The target is a GIY-YIG nuclease family protein from Rhodobacterales.

Target sequence: MAIDRRAARAAWKQRDEIWTIYAARTGGQVWVGVTRDVEAIRNRLSFTLRMQDCRTKGMQAAWDGNLEIEALEELDPTLSPMARRDTAQERRDHWCETLGATAIEA

Starting nanobody, numbered sequentially rather than by an antibody scheme: QVQLVESGGGLVQAGGSLRLSCAASGRTLDNYTIGWFRQAPGKEREIVGAIYWKYGVTYYADSVRGRVTISRDYAQNTVYLQMNSLKPEDTAVYYCAAVELGYFRYNLGEDDFDYWGQGTQVTVSS

Computed backbone of the complex, before any changes:
Amino acid sequence: MAIDRRAARAAWKQRDEIWTIYAARTGGQVWVGVTRDVEAIRNRLSFTLRMQDCRTKGMQAAWDGNLEIEALEELDPTLSPMARRDTAQERRDHWCETLGATAIEA
Amino acid sequence: QVQLVESGGGLVQAGGSLRLSCAASGRTLDNYTIGWFRQAPGKEREIVGAIYWKYGVTYYADSVRGRVTISRDYAQNTVYLQMNSLKPEDTAVYYCAAVELGYFRYNLGEDDFDYWGQGTQVTVSS
């Protein structure tokens, strides 16, 4: 059975639990976190920063009125829940080293 | 349109080293992942590794981990596959491939890539 590569990518993205490593940037600083919904994280961080109530370490102090969110990596959804959590931490830490970023705790 | 041309294949003795090149043209690679694949006679095409051009983040298949390195030359728009400690099992046609994703994705297979080079033969003699 032949599967169109673009259709396979679309089916991949339609899965319920795609974990994504993302970068958040403000004030010339970078944080890296893990989320199941990049748009939800963008909205939550934007809202809490505007309300002066962002709990991400160092982010409220650095906030300059702008927030940029970038998707960096989608994780393998076929991993067991435990392996996926461990992989997410490994990949988050790798991206932190690559970008000079602060890790966002779950 | 991305056009990919592999080079650097040839005959090498077991234990030796070889560097393959993949020259890209047509577009900037900023949001591209470049993968190296290989196909041995009678086998399915398999990924060797990949690099996310923008950030230089790499992935390597378990079968070659520790023996290969993927790197990029930003000025030359070229990706390299350095292979060391070559074994007869590494004999294959090697292909580079490209896909524009805007992020890096684990577990990429040949069906994920849109552009392909023509391939270059690597033969490892015992």
């Amino acid at each position: 059975m032949a599967i169109d590569r673009r259709a396979a990518r679309a089916a991949w993205k339609q899965r319920d639990e795609i974990w994504t490593i993302y970068a958040a940037r403000t004030g010339g600083q970078v944080w890296v976190g893990v989320t199941r919904d990049v748009e939800a994280i963008r909205n939550r961080l934007s809202f809490t920063l505007r309300m002066q109530d962002c709990r991400t370490k160092g982010m409220q102090a650095a906030w300059d009125g702008n927030l940029e969110i970038e998707a960096l990596e989608e994780l393998d959804p076929t991993l067991s829940p435990m392996a996926r959590r461990d992989t997410a931490q490994e990949r988050r830490d790798h991206w932190c080293e690559t970008l000079g970023a602060t890790a966002i705790e779950a | 349109q991305v056009q990919l041309v592999e080079s650097g294949g040839g005959l090498v003795q077991a234990g030796g080293s070889l560097r393959l090149s993949c020259a890209a043209s047509g577009r900037t690679l900023d949001n591209y992942t470049i993968g190296w694949f290989r196909q041995a006679p009678g086998k399915e095409r398999e990924i060797v590794g990949a690099i996310y051009w923008k950030y230089g983040v790499t992935y390597y298949a378990d079968s070659v981990r520790g023996r290969v390195t993927i790197s990029r030359d930003y000025a030359q728009n070229t990706v390299y596959l350095q292979m060391n400690s070559l074994k007869p099992e590494d004999t294959a046609v090697y292909y580079c491939a490209a896909v524009e994703l805007g992020y890096f994705r684990y577990n990429l297979g040949e069906d994920d890539f849109d552009y392909w080079g023509q391939g270059t033969q690597v033969t490892v003699s015992s």

All structures and binding effects described here come from computation, and none has been measured.

What happens when the nanobody's phenylalanine 113, in CDR3, changes to methionine? Predicted binding stays about the same. Neither the ring nor the flexible methionine keeps in contact with the target. The binder's Tyr103 gains a hydrogen bond to target Glu74, with no evident benefit. The starting design remains the parent sequence, the best so far and the base for the next mutant.

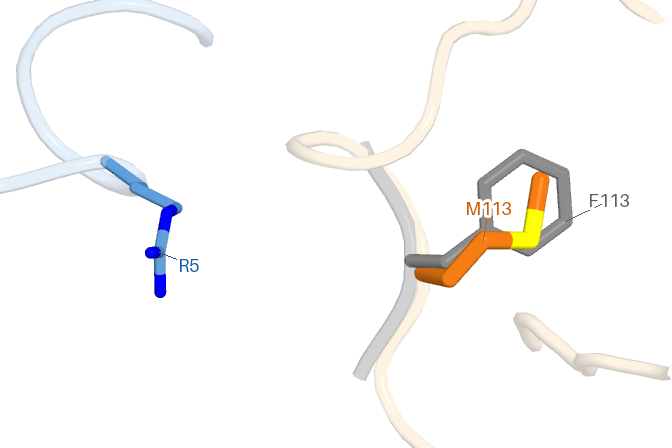
Phenylalanine 113 to methionine, with the old side chain in gray, the new one in orange and target Arg5 in blue. Only one of the repeated predictions is pictured each time, with dashes for its possible hydrogen bonds; some don't hold up in repeat predictions, and the text doesn't count them.

Does mutating valine 99 to leucine, also in CDR3, make a difference? The predicted effect is neutral. Leucine is a carbon larger, but like valine it makes no lasting contact with the target. The hydrogen bond from binder Tyr103 to target Glu74 appears again, and the parent sequence stays as it is.

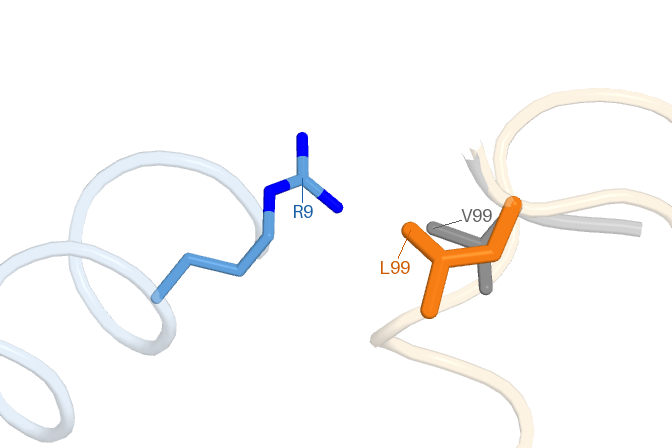
Valine 99 to leucine, shown with target Arg9.

How about aspartate 114 to glutamine, at the end of CDR3? This mutant is predicted to bind about as well as the parent sequence. The mutation removes a negative charge at a position that does not engage the target either way. Binder Val57 loses its contact with target His94 at no apparent cost, and aspartate stays.

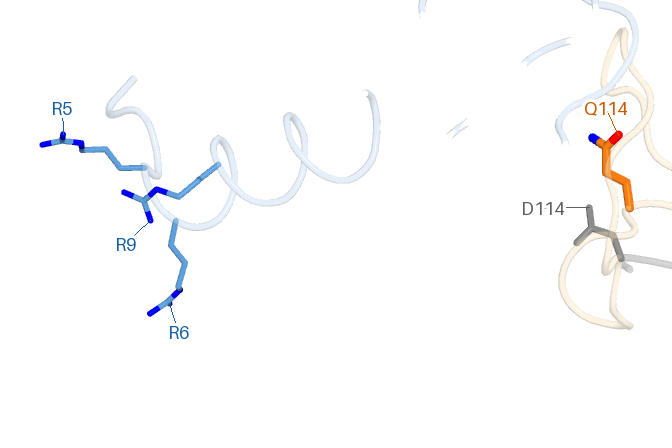
Aspartate 114 to glutamine, shown with target Arg5, Arg6 and Arg9.

What does aspartate 112 to serine do in the same loop? The mutant is predicted to bind more tightly. Neither residue holds a contact with the target, so the benefit is probably indirect. Binder Arg105 now lies against target Glu74 and forms a salt bridge with it, and binder Val57 reaches target Thr98, while binder Tyr106 leaves target Asp76. A small, uncharged residue may let the loop settle differently. This mutant becomes the parent sequence.

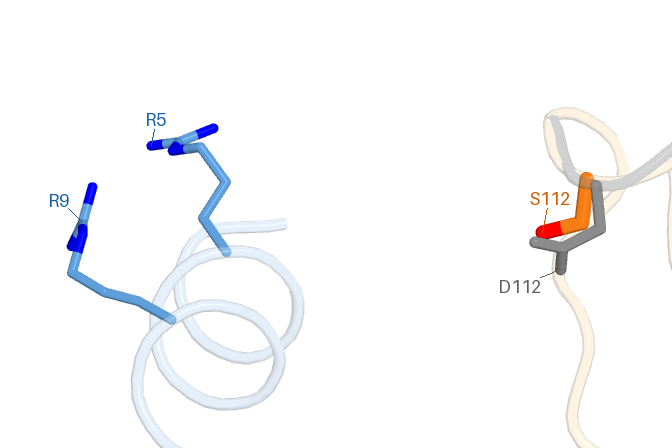
Aspartate 112 to serine, shown with target Arg5 and Arg9.

What follows from changing phenylalanine 104 to tyrosine, in the middle of CDR3? The predicted effect is negative. Both residues rest against target Glu73 and form backbone-to-backbone hydrogen bonds with target Leu72 and Glu74, much as neighboring strands pair in a sheet.

The differences lie further along the loop. Binder Arg105 loses its salt bridge to target Glu74, and binder Asn107 loses a hydrogen bond to target Asp76, although binder Tyr106 regains contact with that aspartate. Making room for the added hydroxyl may disturb these neighbors. Phenylalanine stays.

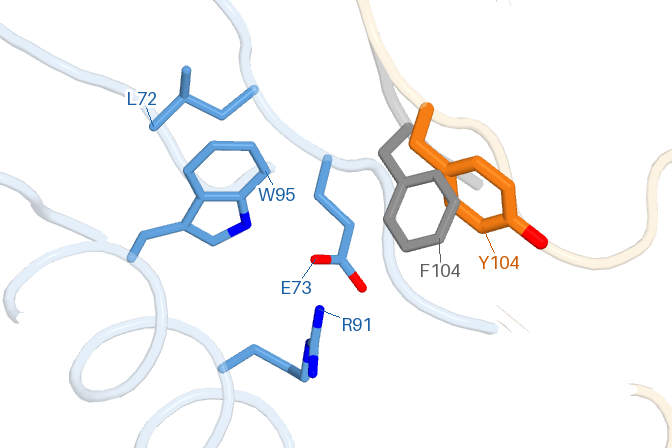
Phenylalanine 104 to tyrosine, shown with target Leu72, Glu73, Arg91 and Trp95.

And next door, tyrosine 103 to isoleucine? Predicted affinity is essentially unchanged. Tyrosine lies across Ala71, Leu72 and Glu74 on the target strand, and isoleucine covers the same residues along with Glu73. A branched aliphatic side chain can apparently stand in for the aromatic ring here. With no advantage to it, the parent sequence keeps tyrosine.

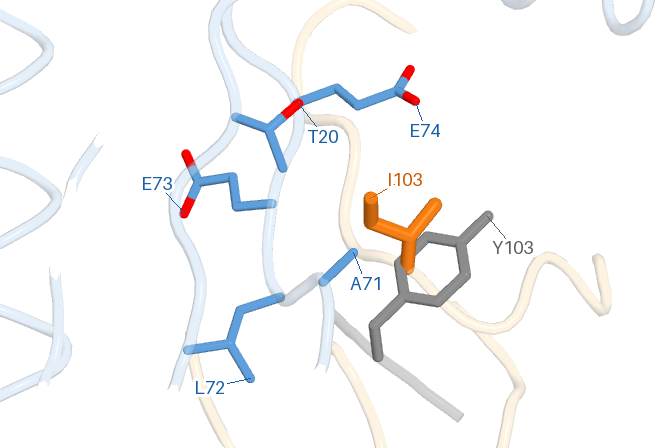
Tyrosine 103 to isoleucine, shown with target Thr20, Ala71, Leu72, Glu73 and Glu74.

Over in CDR2, how does tyrosine 52 to tryptophan fare? It is predicted to bind more weakly. Tyrosine sits against Trp95 on a target helix, and the larger tryptophan touches target Leu72 as well. But the nanobody shifts on the target: its Arg105 loses both packing and salt bridge with target Glu74, and its Asn107 loses the hydrogen bond to target Asp76, which binder Tyr106 now touches. Extra bulk in one loop seems to cost contacts in another, and the mutation is dropped.

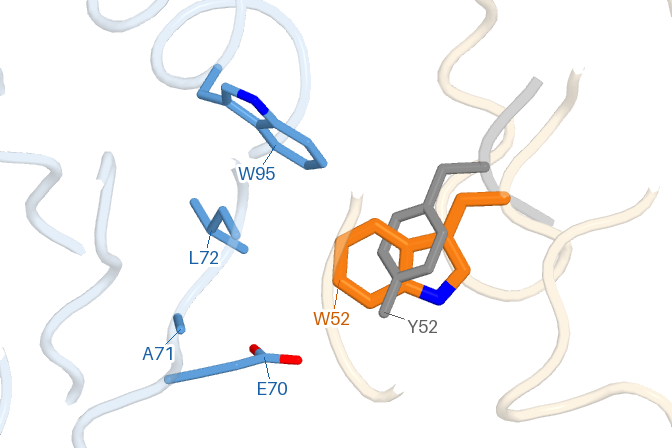
Tyrosine 52 to tryptophan, shown with target Glu70, Ala71, Leu72 and Trp95.

What is the effect of tyrosine 55 to glutamate, also in CDR2? The mutant is predicted to bind far more weakly. Tyrosine hydrogen-bonds to target Arg25 and Glu70 while nestling against Glu70, Leu72, Trp95 and Leu99. The mutant cannot be placed reliably on the target, so its contacts are unknown. A likely explanation is that glutamate takes a ring away from a largely hydrophobic patch and brings a negative charge near target Glu70. Tyrosine is retained.

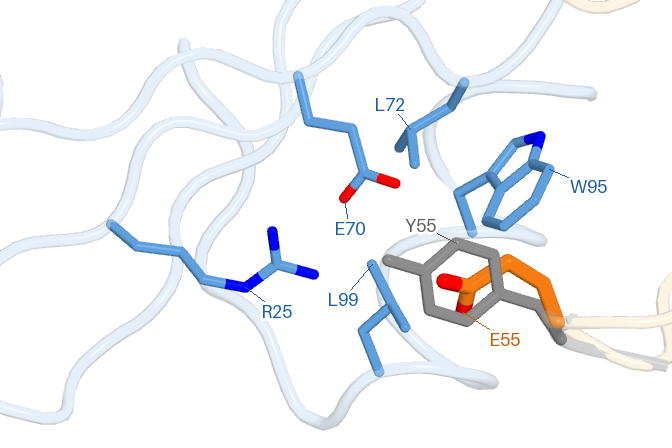
Tyrosine 55 to glutamate, laid onto the parent's pose, with target Arg25, Glu70, Leu72, Trp95 and Leu99.

What about threonine 58 to tryptophan, further along CDR2? The predicted effect is strongly negative. Threonine only grazes target Arg91, and the mutant has no dependable binding geometry. Losing so slight a contact hardly explains the result, though the large ring may be difficult to accommodate. The parent sequence is unchanged.

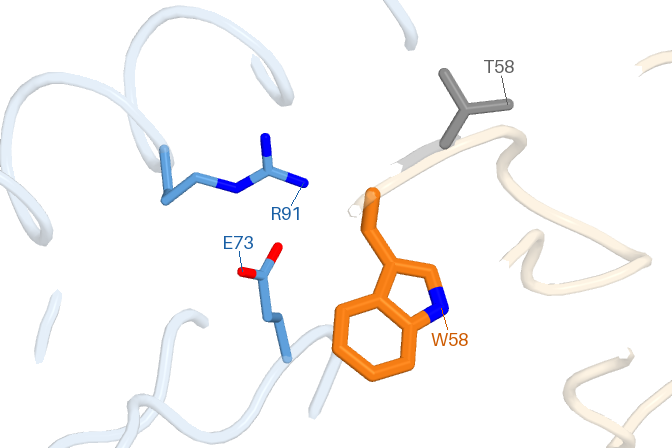
Threonine 58 to tryptophan, laid onto the parent's pose, with target Glu73 and Arg91.

What if threonine 58 to proline is paired with tyrosine 103 to asparagine? Predicted binding is much weaker. The parent brushes target Arg91 with Thr58 and covers target Ala71, Leu72 and Glu74 with Tyr103, but the mutant's position is too uncertain for a comparison. Proline could distort the CDR2 backbone, and polar asparagine could pack poorly on the target strand. Their effects cannot be separated, and neither is kept.

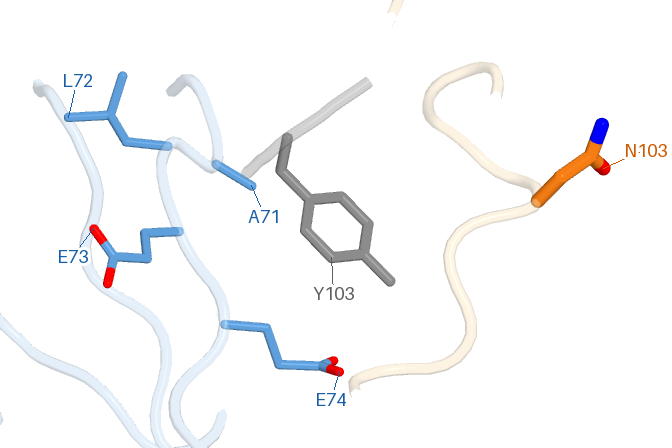
Tyrosine 103 to asparagine, laid onto the parent's pose, with target Ala71, Leu72, Glu73 and Glu74.

How does tyrosine 103 to valine work alongside serine 112 to aspartate? This mutant is predicted to bind far more tightly. Valine keeps the contacts with target Ala71, Leu72 and Glu74, and the restored Asp112 touches target Arg9, which serine did not. The nanobody shifts, its Tyr106 gains a hydrogen bond to target Arg91, and its Val57 leaves target Thr98.

With aspartate back, Val103 is the only difference from the starting design, so valine accounts for the gain over the start. Its compact side chain may allow a better seating on the strand, though whether it needs Asp112 to do so is untested. Both mutations pass into the new parent sequence.

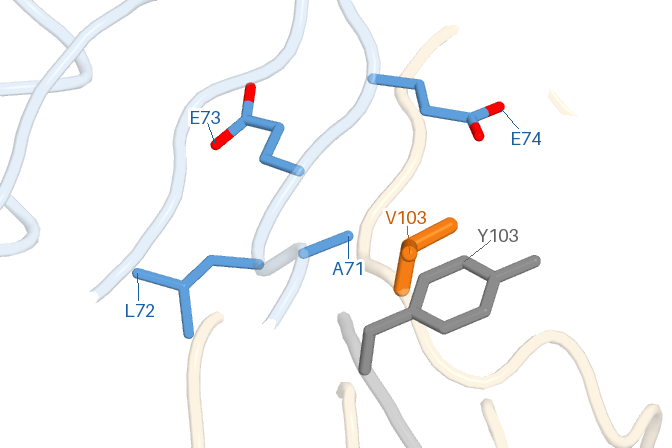
Tyrosine 103 to valine, shown with target Ala71, Leu72, Glu73 and Glu74.

What comes of asparagine 107 to tyrosine in CDR3? The predicted effect is negative. Asparagine makes a hydrogen bond to Asp76 in a target loop, whereas tyrosine spreads across target Glu74, Leu75, Asp76 and Pro77. Binder Val57 and Val103 also pick up target Thr98 and Glu73, respectively, but binder Tyr106 loses its hydrogen bond and packing with target Arg91. The broader contact apparently does not repay these losses, so asparagine stays.

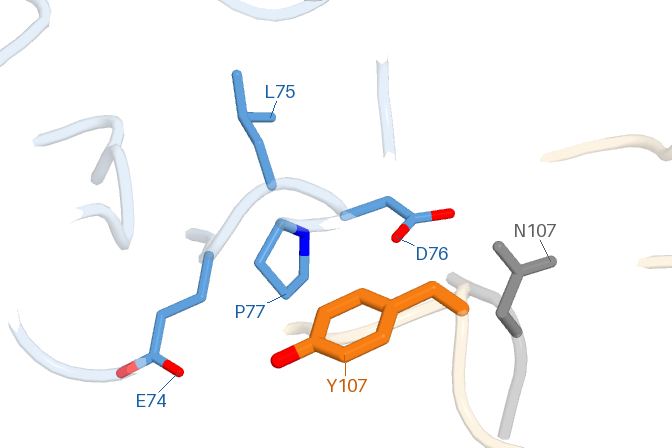
Asparagine 107 to tyrosine, shown with target Glu74, Leu75, Asp76 and Pro77.

Do glycine 102 to lysine and phenylalanine 113 to isoleucine, both in CDR3, change things? Together they are predicted to weaken binding greatly. Position 102 still only skims target Ala71, and position 113 still has no stable contact. Elsewhere, binder Arg105 lets go of target Glu74, salt bridge included, and binder Tyr106 loses its hydrogen bond to target Arg91.

New contacts do not compensate: a backbone hydrogen bond from binder Thr58 to target Arg91, and packing of binder Val57 and Val103 against target Thr98 and Glu73. The loop may depend on glycine's flexibility or on support from position 113, but the pair does not tell us which. Both mutations are discarded.

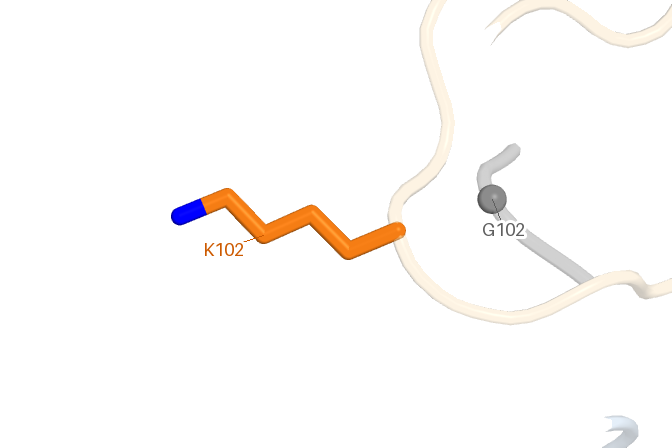
Glycine 102 to lysine, with no target residue near enough to be drawn.

What happens with leucine 101 to valine plus glutamate 110 to asparagine? This CDR3 mutant is predicted to bind much more weakly. Val101 makes a glancing contact with target Arg9 that leucine lacked, and position 110 has no steady partner before or after. Binder Tyr106 again loses its hold on target Arg91, while binder Val57, Val103 and Asn107 gain packing with target Thr98, Glu73 and Asp76, respectively. These changes do not clearly explain so large a drop, and neither mutation can be singled out. The parent sequence stands.

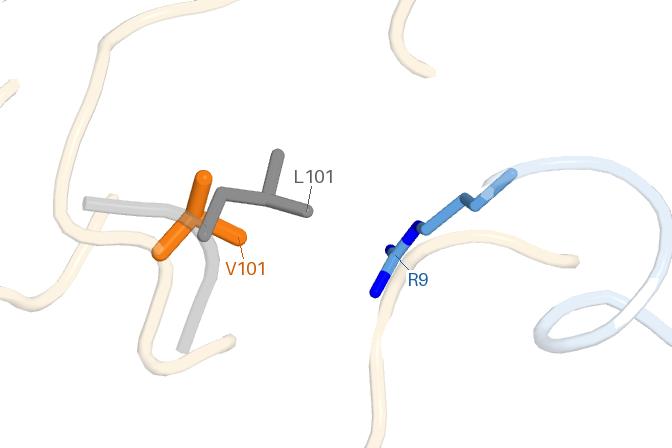
Leucine 101 to valine, shown with target Arg9.

What does tyrosine 106 to arginine do in CDR3? The predicted effect is positive. Tyrosine lies against target Arg91 and hydrogen-bonds to it. Arginine keeps the packing and trades the hydrogen bond for a salt bridge with target Glu73, which binder Val103 now touches too.

That charge pairing plausibly outweighs both the nearby positive charge of target Arg91 and the loss of the hydrogen bond from binder Asn107 to target Asp76. It also shows that the tyrosine's hydrogen bond, missing in several mutants with weaker predicted binding, is replaceable. Arg106 joins the parent sequence.

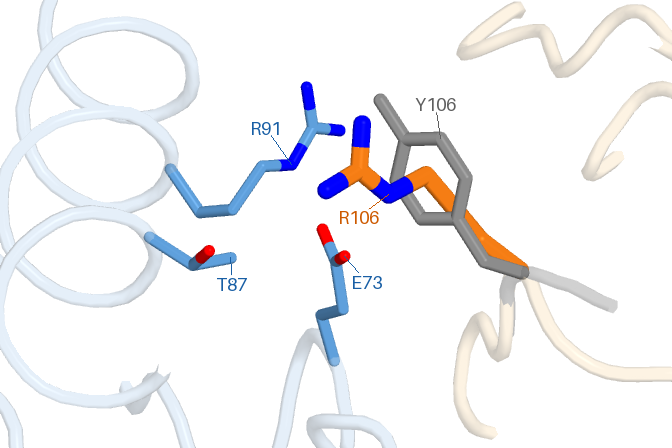
Tyrosine 106 to arginine, shown with target Glu73, Thr87 and Arg91.

Does aspartate 111 to tyrosine, later in CDR3, matter? Predicted binding hardly moves. Neither the small acid nor the large aromatic residue makes a persistent contact with the target, and the mutation is not carried forward.

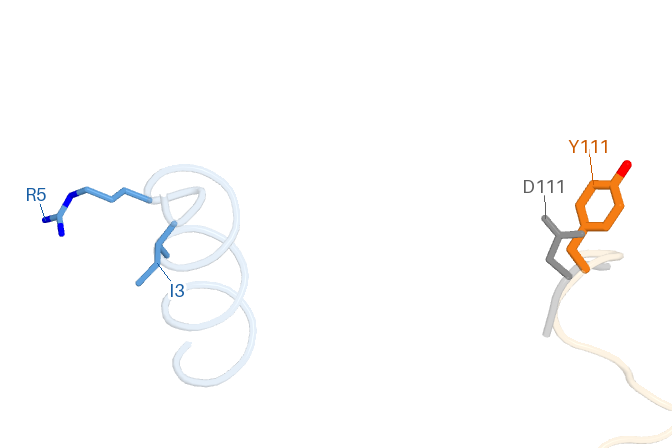
Aspartate 111 to tyrosine, shown with target Ile3 and Arg5.

And aspartate 111 to glycine? The predicted effect is again neutral. Removing the side chain neither makes nor breaks a target contact, which suggests that this position tolerates very different chemistry. Aspartate stays.

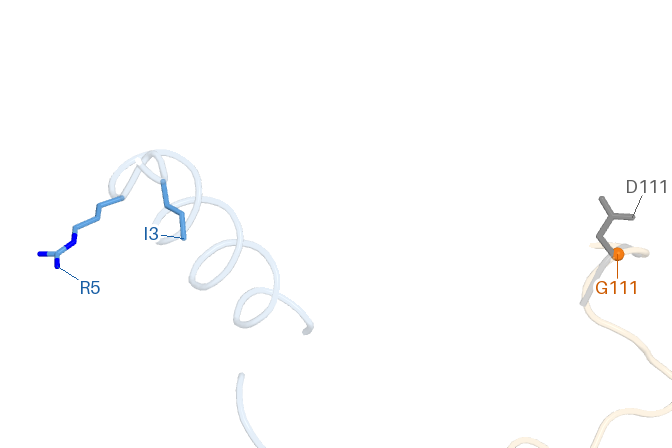
Aspartate 111 to glycine, shown with target Ile3 and Arg5.

How does leucine 101 to isoleucine fare in CDR3? It is predicted to bind about as tightly as the parent sequence. Neither isomer stays in touch with the target, and binder Val103 loses its contact with target Glu73 without a clear penalty. Leucine is kept.

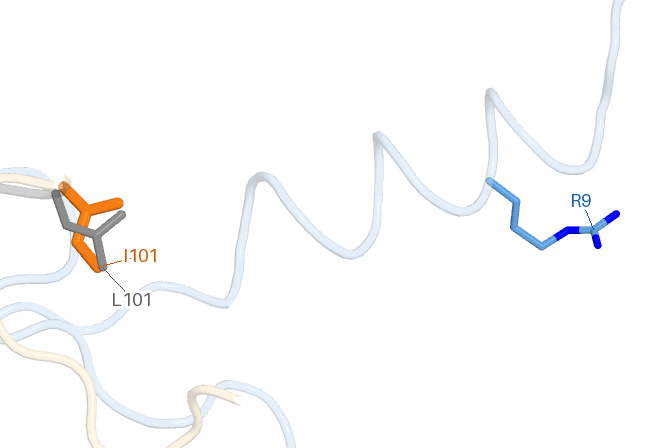
Leucine 101 to isoleucine, shown with target Arg9.

The best design overall differs from the start by tyrosine 103 to valine and tyrosine 106 to arginine. It is predicted to bind far more tightly than the starting nanobody, and its interface is modelled with confidence.

Final sequence: QVQLVESGGGLVQAGGSLRLSCAASGRTLDNYTIGWFRQAPGKEREIVGAIYWKYGVTYYADSVRGRVTISRDYAQNTVYLQMNSLKPEDTAVYYCAAVELGVFRRNLGEDDFDYWGQGTQVTVSS

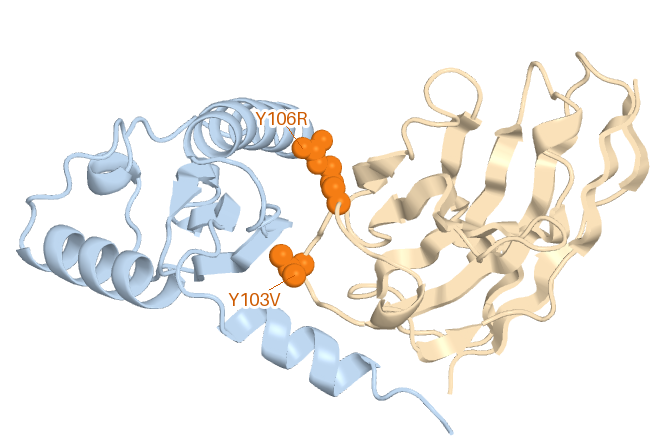
The final complex, with the target in pale blue, the binder in pale orange and the mutated side chains, Val103 and Arg106, as orange spheres.

The predictions favor a binder that lays CDR3 along the target strand from Ala71 to Glu74. Binder Phe104 pairs with that strand's backbone and does better than tyrosine. Position 103 suits a compact hydrophobic side chain, with valine alongside Asp112 the best combination tried. Position 106 suits arginine, which can pair with target Glu73 while lying against target Arg91. Around it, binder Arg105 rests on target Trp12 and Glu74, and binder Asn107 on target Asp76.

CDR2 supplies the other half of the predicted interface. Binder Tyr52, Tyr55 and Val57 gather around target Trp95, and binder Lys54 forms a salt bridge with target Glu70. Position 55 appears to want tyrosine's combination of an aromatic ring and hydrogen bonding to target Arg25 and Glu70.

The predictions argue against glutamate at binder position 55, tryptophan at 52 or 58, and tyrosine at 104 or 107. Proline 58 with asparagine 103, lysine 102 with isoleucine 113, and valine 101 with asparagine 110 are disfavored as pairs. Most single mutations away from the interface change little. At the interface, they favor side chains that fit the strand and match its charges over larger ones that simply touch more of the target.